Substitutions in a minibinder against an ECF sigma factor

The target was an RNA polymerase sigma-70 factor of the ECF subfamily, from Thermoflavifilum.

Target sequence: MACPVHILSLWQRMCHDEGEKAYRMIFDYFYDRLLRFAISYISIREEAEEIVLDVFVNVWLHREKLKKIQSPDTYLFISVRNRCLNYFRHSSRSSSYVVNDSGQAADLTDRSDPQKEIELKQLHTTLENAMNQLPLQSRLVFKLIREEKMTYKEVAEILQISVRTVETHLQRAIQKLRVILREQITEYNIRK

Starting binder sequence: MLEELAKHFVEIFARIFKRAVKKIAKFYKENGLEDKLESEVKLMAEVFESASKRMKEYYEEKKQ

Predicted complex (target, then binder):
Amino acid sequence: MACPVHILSLWQRMCHDEGEKAYRMIFDYFYDRLLRFAISYISIREEAEEIVLDVFVNVWLHREKLKKIQSPDTYLFISVRNRCLNYFRHSSRSSSYVVNDSGQAADLTDRSDPQKEIELKQLHTTLENAMNQLPLQSRLVFKLIREEKMTYKEVAEILQISVRTVETHLQRAIQKLRVILREQITEYNIRK
Amino acid sequence: MLEELAKHFVEIFARIFKRAVKKIAKFYKENGLEDKLESEVKLMAEVFESASKRMKEYYEEKKQ
């Protein structure tokens, strides 16, 4: 298992003297990842950004108390989840399940070939659409395991479910995605 | 591209930043650290500006 040992070291520097540079580096490492996670709960991007930014303000203000944190990833994801759940308690009405855009970072795309870039965007959109058809818990489990590469134990801790429930949600997500993507591939071939 | 979209983002991030500054100011006054307030607000402004730039890039890509 690859350990991001530099992240824990960076976290410790943030919590001590002159930690501003370390804080900016932690922000750059985590912001987009936490935002993608928050958007799974809160489809309005501006509100998800406010939640993630508030987590970072709180981290800086209280950094001396955070020296003992052994897993910054887990701490930050739990902090975002807790604020997302609290947002729902205070948002009396509906929320909007609004069009959850696919919210993707384009920097993962190889830009040396324009035709290849178009094809990769189409595949990414297809996968994102399929993932949006998953129930929320299965989608969160799949994203944390496959995209964030977290262990089952870390996901269980973040989502407050058992490891066995993580396994069950992951298996369900994989199975449902396989069915959805196969149907989309078949439909594409028929229309050609 | 659209001036109206850019104005919308400025308004959203200004609102979020104003709430954050109010929280920061309250924290530093309650802890007797008012002399550090300006530098702390400057750091948060840099972080929020980075987030605002990421949001503008997201919407610009979506419109293309």
């Amino acid at each position: 298992m690859a350990c991001p040992v530099h992240i824990l070291s960076l976290w410790q520097r943030m919590c001590h003297d002159e930690g501003e540079k370390a804080y900016r580096m932690i922000f750059d490492y985590f912001y987009d990842r936490l935002l993608r996670f928050a958007i799974s709960y809160i489809s309005i991007r501006e509100e998800a950004e406010e939640i993630v930014l508030d987590v970072f303000v709180n981290v800086w203000l209280h950094r001396e108390k955070l020296k003992k944190i052994q897993s910054p990833d887990t701490y930050l994801f739990i902090s975002v989840r807790n604020r997302c759940l609290n947002y729902f308690r205070h948002s009396s009405r509906s929320s909007s399940y609004v069009v959850n855009d696919s919210g993707q970072a384009a920097d993962l795309t190889d830009r040396s070939d324009p035709q290849k870039e178009i094809e990769l965007k189409q595949l990414h959109t297809t996968l994102e659409n399929a993932m949006n058809q998953l129930p929320l818990q299965s989608r969160l489990v799949f994203k944390l395991i496959r995209e964030e590469k977290m262990t089952y134990k870390e996901v269980a801790e973040i989502l407050q479910i058992s490891v066995r429930t993580v396994e069950t949600h992951l298996q369900r997500a994989i199975q449902k995605l396989r069915v959805i993507l196969r149907e989309q591939i078949t439909e594409y071939n028929i229309r050609k | 591209m659209l001036e109206e979209l850019a104005k919308h983002f400025v308004e959203i991030f200004a609102r979020i930043f104003k709430r954050a500054v109010k929280k920061i100011a309250k924290f530093y006054k309650e802890n007797g650290l008012e002399d550090k307030l300006e530098s702390e607000v400057k750091l948060m402004a840099e972080v929020f500006e980075s987030a605002s730039k990421r949001m503008k890039e997201y919407y610009e890509e979506k419109k293309q």

All structures and effects were computed rather than measured, each effect by comparing predicted interfaces.

The first trial changed the binder's Arg19 to Lys, Lys23 to Leu and Tyr28 to Phe, all in helix 2. Arg19 and Lys23 had formed salt bridges with the target's Glu50 and Asp54, respectively, and Tyr28 had rested on its Leu61. There was reason to expect much weaker binding, and the starting design remained the reference for comparison. No reliable complex emerged. Lost charge pairing may have contributed, but the three effects could not be separated.

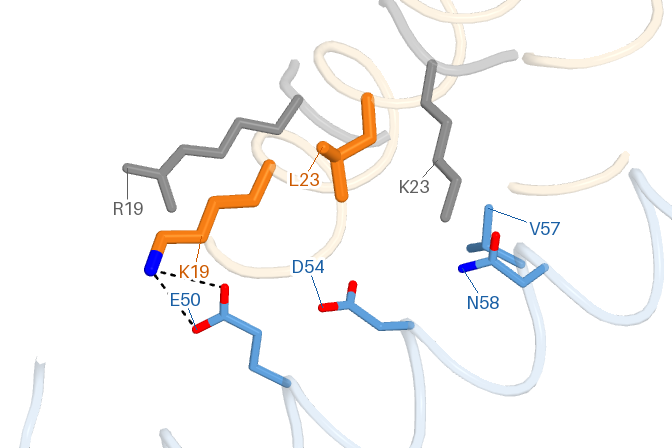
Lys23 to Leu and Arg19 to Lys near the target's Glu50, Asp54, Val57 and Asn58, with old side chains gray, new ones orange and target residues blue. The close-ups each come from a single predicted structure, whose polar contacts are dashed; the description keeps to bonds found in a majority of the models.

The second trial changed Phe13 to Arg and Arg19 to Tyr, giving up a helix 2 ring that lay against the target's Glu49 and Leu53, along with the bridge to its Glu50. When these were applied, contact was predicted to weaken greatly, and neither was kept. The binder's placement became uncertain. A charge beside the nonpolar Leu53 and the missing bridge were both plausible costs.

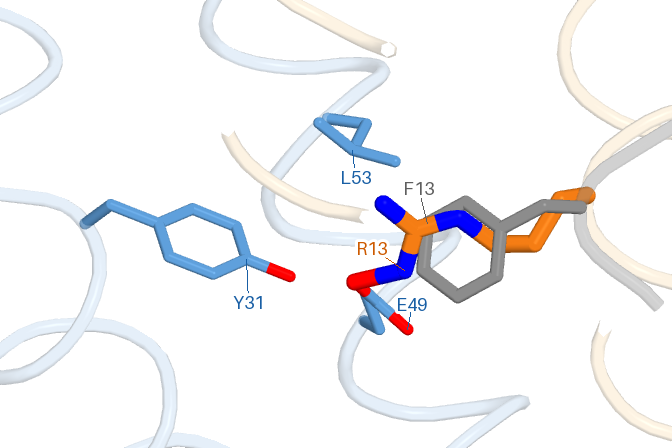
Phe13 to Arg, with the target's Tyr31, Glu49 and Leu53.

The third trial changed His8 to Phe in a loop, and Tyr58 to Arg and Tyr59 to Met in helix 3. Tyr58 had leaned on the target's Arg45, while His8 grazed its Glu46 and Tyr59 grazed both. For this variant, predicted binding deteriorated, and the reference stood. Phe8 and Met59 found no lasting partners. Arg58 paired with the target's Asp32 and Glu49 but sat near its Arg45, where repulsion may have offset the new bridges.

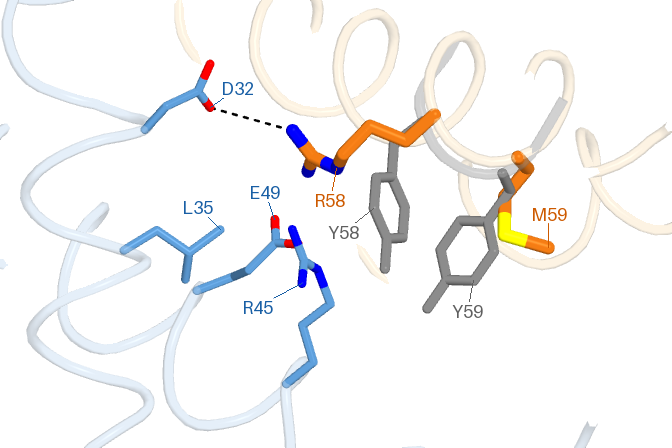
Tyr58 to Arg and Tyr59 to Met near the target's Asp32, Leu35, Arg45 and Glu49, with the old binder overlaid on the new pose.

The fourth trial changed Ile16 to Tyr in helix 2 and Glu40 to Leu in helix 3. Ile16 had touched the target's Glu50, and Glu40 had hydrogen-bonded to its Trp60 while lying near the like-charged Glu20. The pair was expected to make binding much weaker and was dropped. No dependable pose was found. Tyrosine may have been too bulky, and leucine could not supply the hydrogen bond.

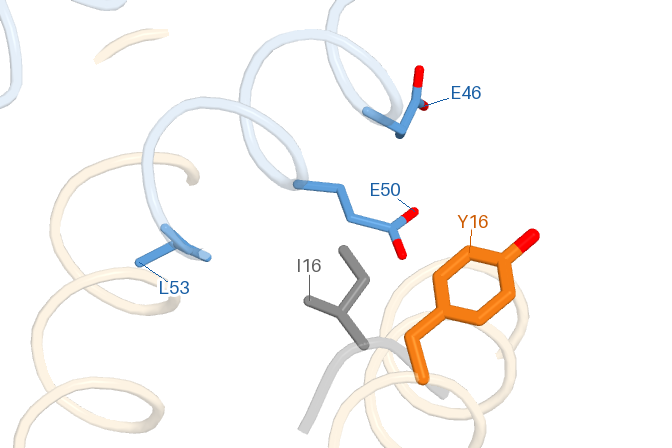
Ile16 to Tyr overlaid on the earlier design's pose, with the target's Glu46, Glu50 and Leu53.

The fifth trial changed Ala51 to Phe and Tyr59 to Lys in helix 3. Ala51 had nestled against the target's Tyr31 and Leu53, whereas Tyr59 only brushed the target. With these in place, modelled contact weakened sharply, so the reference was unchanged. The complex was poorly defined, possibly because a ring could not fit where a methyl group had sat.

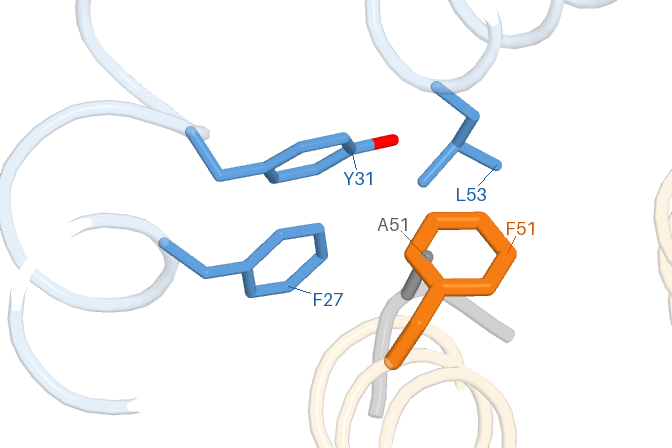
Ala51 to Phe, with the target's Phe27, Tyr31 and Leu53.

The sixth trial changed only Ile12 to Thr, at a helix 2 position touching the target's Glu46. For this variant, predicted binding persisted about unchanged, and the substitution was not adopted. Threonine, also branched but smaller and more polar, kept the contact, suggesting that a fully nonpolar side chain was unnecessary there.

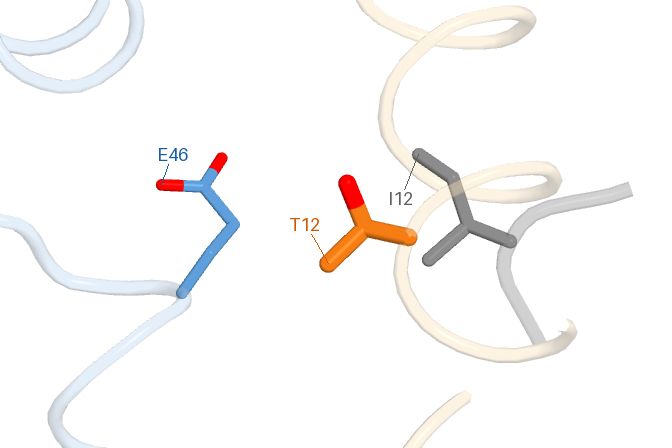
Ile12 to Thr beside the target's Glu46.

The seventh trial changed Met55 to Ser in helix 3, where methionine had lain across the target's Glu46 and Glu49. There was reason to expect much stronger binding, and this variant became the reference. Ser55 hydrogen-bonded to Glu49. A small hydroxyl-bearing residue probably suited this acidic patch better than a long nonpolar chain, which offered the carboxylates no hydrogen bond.

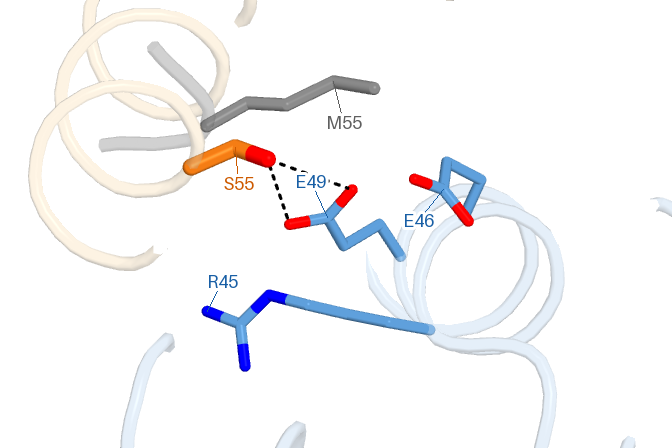
Met55 to Ser, with the target's Arg45, Glu46 and Glu49.

The eighth trial changed Phe48 to Ser and Tyr58 to Gln in helix 3. Phe48 had covered the target's Leu53 and Val57, and Tyr58 had met its Arg45. When both were applied, contact was predicted to weaken greatly, and they were discarded. No trustworthy arrangement remained. Removing two rings at once probably sacrificed packing, though the share of each was unknown.

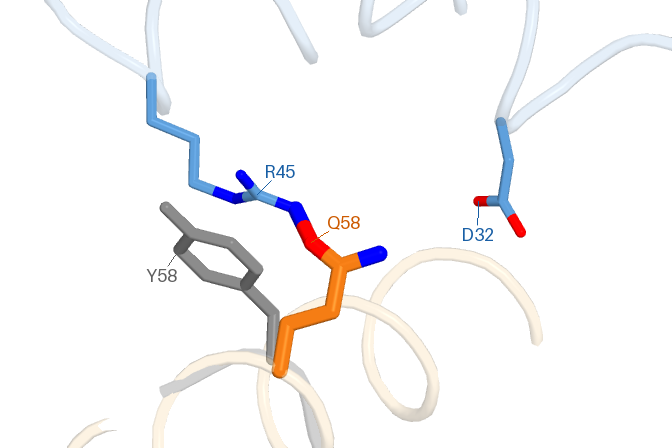
Tyr58 to Gln, with the target's Asp32 and Arg45.

The ninth trial changed Ile24 to Tyr in helix 2, where isoleucine had sat against the target's Val57 and Leu61. For this variant, computed binding deteriorated, and isoleucine stayed. Tyr24 kept Leu61 and reached the target's Trp60 with a hydrogen bond, but left Val57, while the binder's Met44 lost the target's Tyr23. The larger ring apparently disturbed more packing than its hydrogen bond repaid.

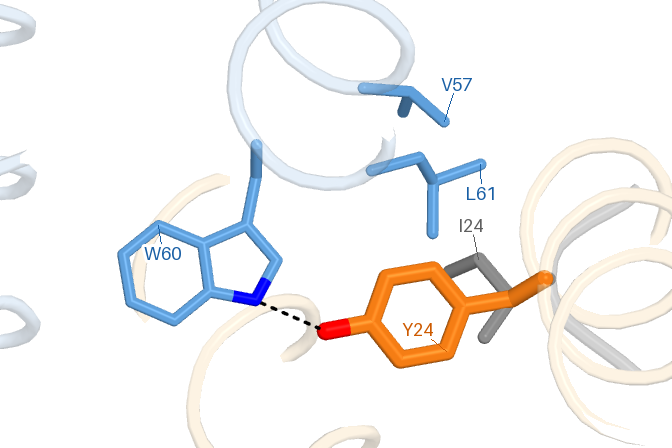
Ile24 to Tyr, with the target's Val57, Trp60 and Leu61.

The tenth trial changed Arg19 to Phe, Lys23 to Gln and Ala51 to Met. On the target, Arg19 had bridged to Glu50, Lys23 had engaged Asp54, Asn58 and Leu61, and Ala51 had adjoined Tyr31 and Leu53. The combination was expected to make binding far weaker and was set aside. The binder had no well-defined position. Two lost salt bridges and crowding at position 51 were all possible causes.

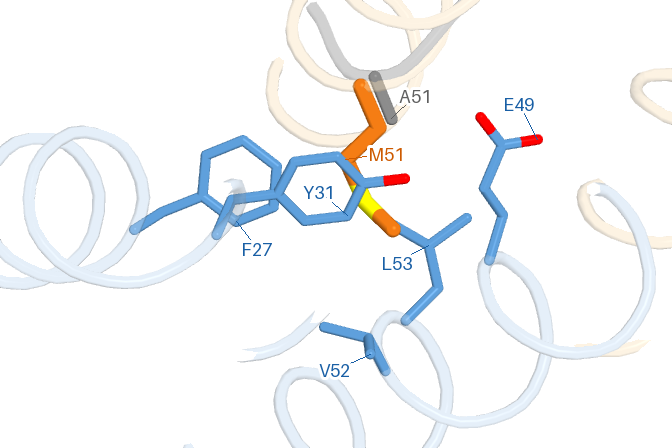
Ala51 to Met overlaid on the earlier design's pose, with the target's Phe27, Tyr31, Glu49, Val52 and Leu53.

The eleventh trial changed Arg19 to Tyr, Ile24 to Leu and Val47 to Ala. Arg19 had paired with the target's Glu50, Ile24 had touched its Val57 and Leu61, and Val47, in helix 3, had met its Tyr23 and Phe27. Once these were applied, modelled contact weakened severely, and the reference held. Again no credible pose resulted. Every variant lacking Arg19 had fared this way, which implicated it without isolating it, and alanine may also have left a gap beside the target's rings.

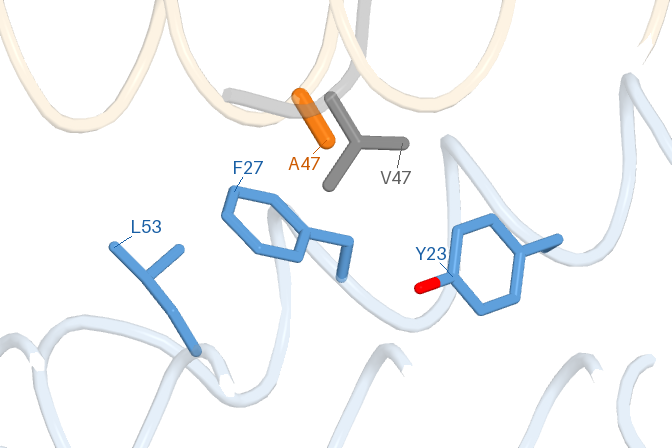
Val47 to Ala, with the target's Tyr23, Phe27 and Leu53.

The twelfth trial changed Phe13 to Ile and Lys42 to Asn. Phe13 had contacted the target's Glu49 and Leu53, while Lys42, in helix 3, had no regular partner. For this variant, predicted binding improved, and both entered the reference. Ile13 retained only Glu49, and Asn42 stayed free. However, the binder's Ile16 now reached Leu53, and its Glu46 settled against the target's Arg24. A smaller residue at 13 may have let the helices seat more closely, though Asn42 could also have contributed.

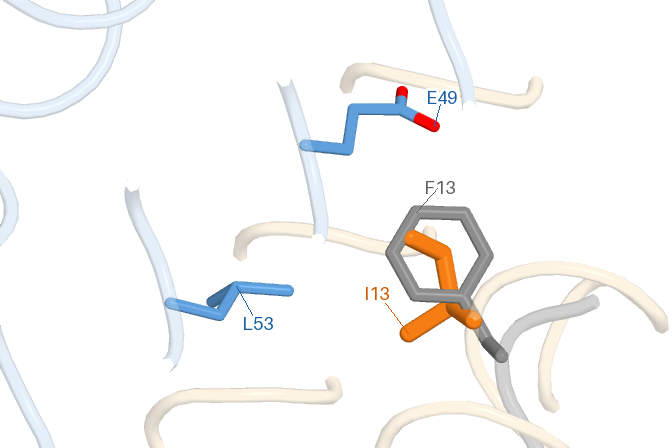
Phe13 to Ile, with the target's Glu49 and Leu53.

The thirteenth trial changed Glu57 to Lys, at a helix 3 position with no sustained target contact. There was reason to expect binding to be neither stronger nor weaker, and the reference was retained. Lysine found no partner either, so the charge reversal probably lay too far from the target to matter.

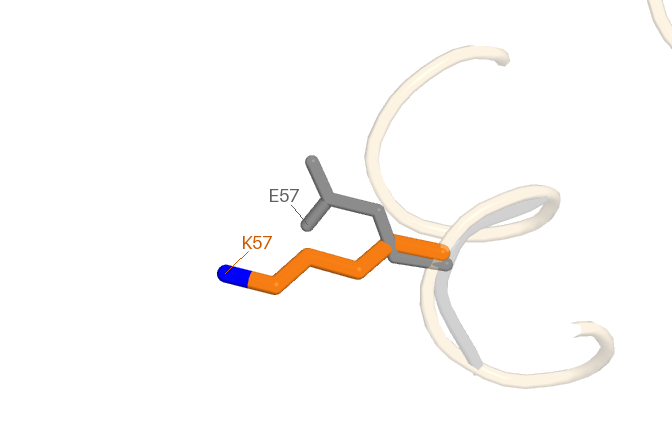
Glu57 to Lys, with no target residue close enough to be drawn.

The fourteenth trial changed Glu11 to Pro, Ile12 to Thr and Glu40 to Ser. Glu11, in helix 2, had been unengaged, Ile12 had touched the target's Glu46, and Glu40 had bonded to its Trp60 near its Glu20. When these were applied, contact was predicted to strengthen, and all three joined the reference. Pro11 remained unengaged and Thr12 kept its contact. Ser40 preserved the hydrogen bond, and the binder's Tyr28 gained one to Trp60, although its Lys36 approached the target's like-charged Arg63. Relief of repulsion from Glu20 was a plausible reason, but an effect of proline could not be excluded.

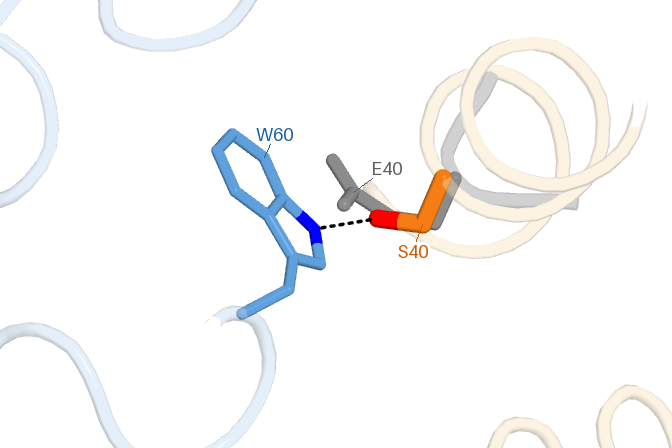
Glu40 to Ser beside the target's Trp60.

The fifteenth trial changed Ile13 to Ala and Lys23 to His. Ile13 had touched the target's Glu49, and Lys23 had bonded to its Asp54 and Asn58 while lying near its Arg83. For this variant, computed binding was essentially unchanged, and neither was taken up. Ala13 fell out of contact, and His23 rested on the target's Leu61. The binder's Arg19 and Arg15 formed bridges to Asp54 and Glu50, respectively, perhaps compensating for the lysine.

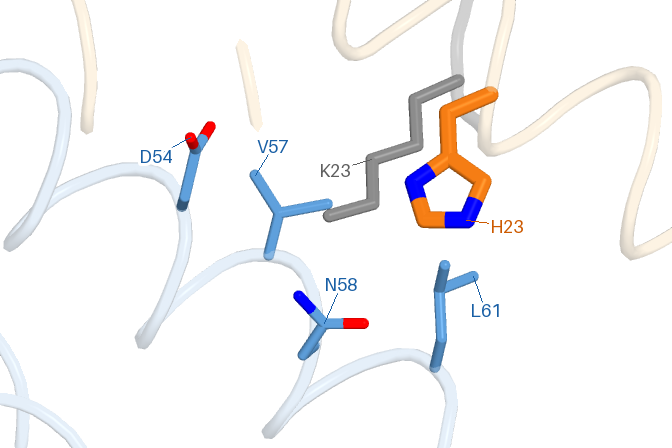
Lys23 to His, with the target's Asp54, Val57, Asn58 and Leu61.

The sixteenth trial changed Ile24 to Leu, Ser39 to Asp and Phe48 to Asp. On the target, Ile24 had met Val57 and Leu61, Ser39 of helix 3 had skimmed Glu20, and Phe48 had covered Leu53 and Val57. Binding was expected to be neither stronger nor weaker, and the reference stood. Leu24 kept only Leu61, Asp39 had no stable contact, and Asp48 scarcely reached Leu53. The binder's Arg15 gained a bridge to the target's Glu50, but the contacts did not readily explain why losing the ring cost so little.

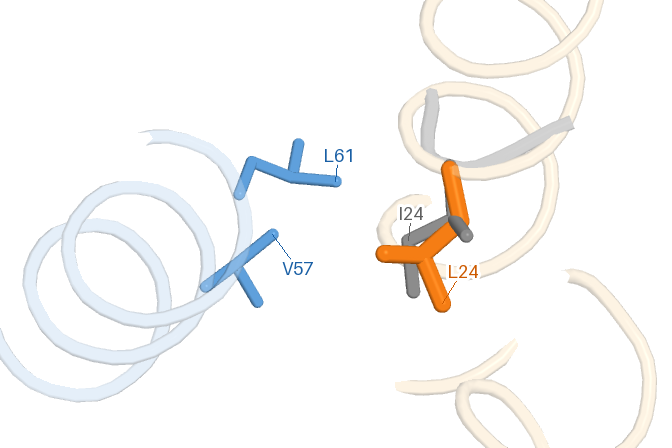
Ile24 to Leu, with the target's Val57 and Leu61.

The seventeenth trial changed Arg54 to Asn and Lys62 to Tyr in helix 3. Arg54 had bridged to the target's Asp28 and Asp32 and lain on its Tyr31, while Lys62 had no steady partner. With both applied, modelled contact persisted at about the same strength, and they were not carried forward. Tyr62 stayed free. Asn54 kept Tyr31 and hydrogen-bonded to the target's Asp32 and Arg45, which may have made up for the bridges.

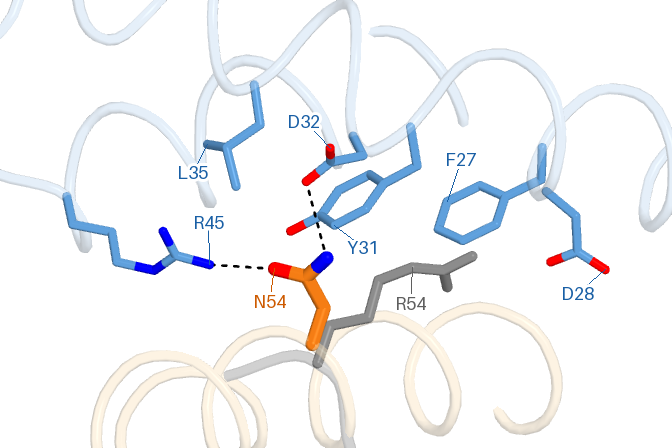
Arg54 to Asn, with the target's Phe27, Asp28, Tyr31, Asp32, Leu35 and Arg45.

The eighteenth trial changed Ile16 to Leu, Phe27 to Arg and Lys62 to Ile. Ile16 had touched the target's Glu50 and Leu53, Phe27 of helix 2 had lain on its Leu61 and His62, and Lys62 had been free. For this variant, predicted binding hardly changed, and the reference was kept. Leu16 held only Glu50, and Ile62 touched nothing consistently. Arg27 stayed against Leu61 and hydrogen-bonded to its backbone, while the binder's Ala20 took over the target's Val57 from Ile24. Gains and losses seemed to balance.

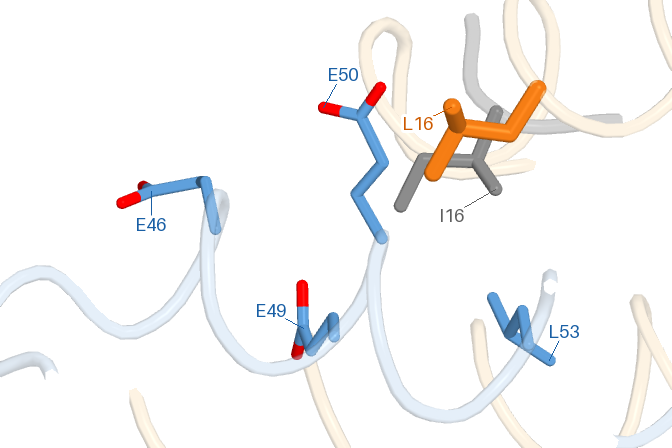
Ile16 to Leu, with the target's Glu46, Glu49, Glu50 and Leu53.

The best design came from the fourteenth trial and carried Glu11 to Pro, Ile12 to Thr, Phe13 to Ile, Glu40 to Ser, Lys42 to Asn and Met55 to Ser. Its interface was modelled with confidence, and it was predicted to bind far better than the start.

Final binder sequence: MLEELAKHFVPTIARIFKRAVKKIAKFYKENGLEDKLESSVNLMAEVFESASKRSKEYYEEKKQ

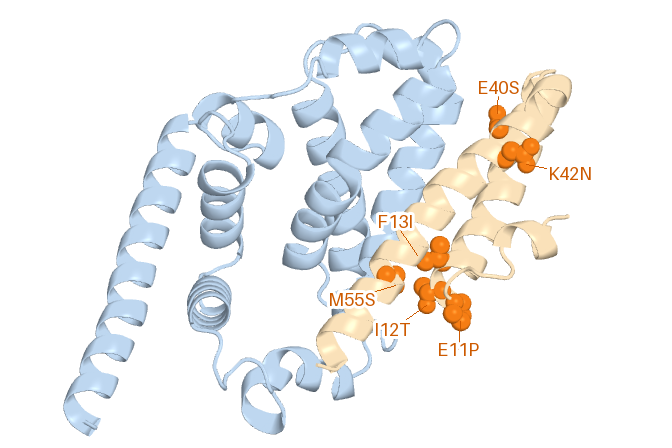
The final complex, with the target pale blue, the binder pale orange and side chains differing from the start as orange spheres.

The predictions favored two binder helices laying nonpolar side chains along the target's Tyr23, Phe27, Tyr31, Leu53, Val57, Trp60 and Leu61. Binder residues Ile16, Ile24, Leu43, Met44, Val47 and Ala51 supplied much of this surface, although Leu43 and Met44 were never varied. Positions 13, 16 and 24 suited aliphatic residues, and position 51 appeared to need a small one. The rings of Phe27 and Phe48 were replaceable in some combinations.

Around that surface, the predictions favored serine at binder position 55 facing the target's Glu49, the clearest single gain. With less certainty, they favored serine at 40 bonding to the target's Trp60, arginine at 19 pairing with its Glu50, and tyrosine at 58 against its Arg45. The binder's salt bridges from positions 23 and 54 could be exchanged for other contacts. They argued against a long nonpolar chain at 55 and tyrosine at 24 and, from combined substitutions only, against tyrosine at 16, bulk at 51, arginine at 13 and the loss of Arg19 or Tyr58.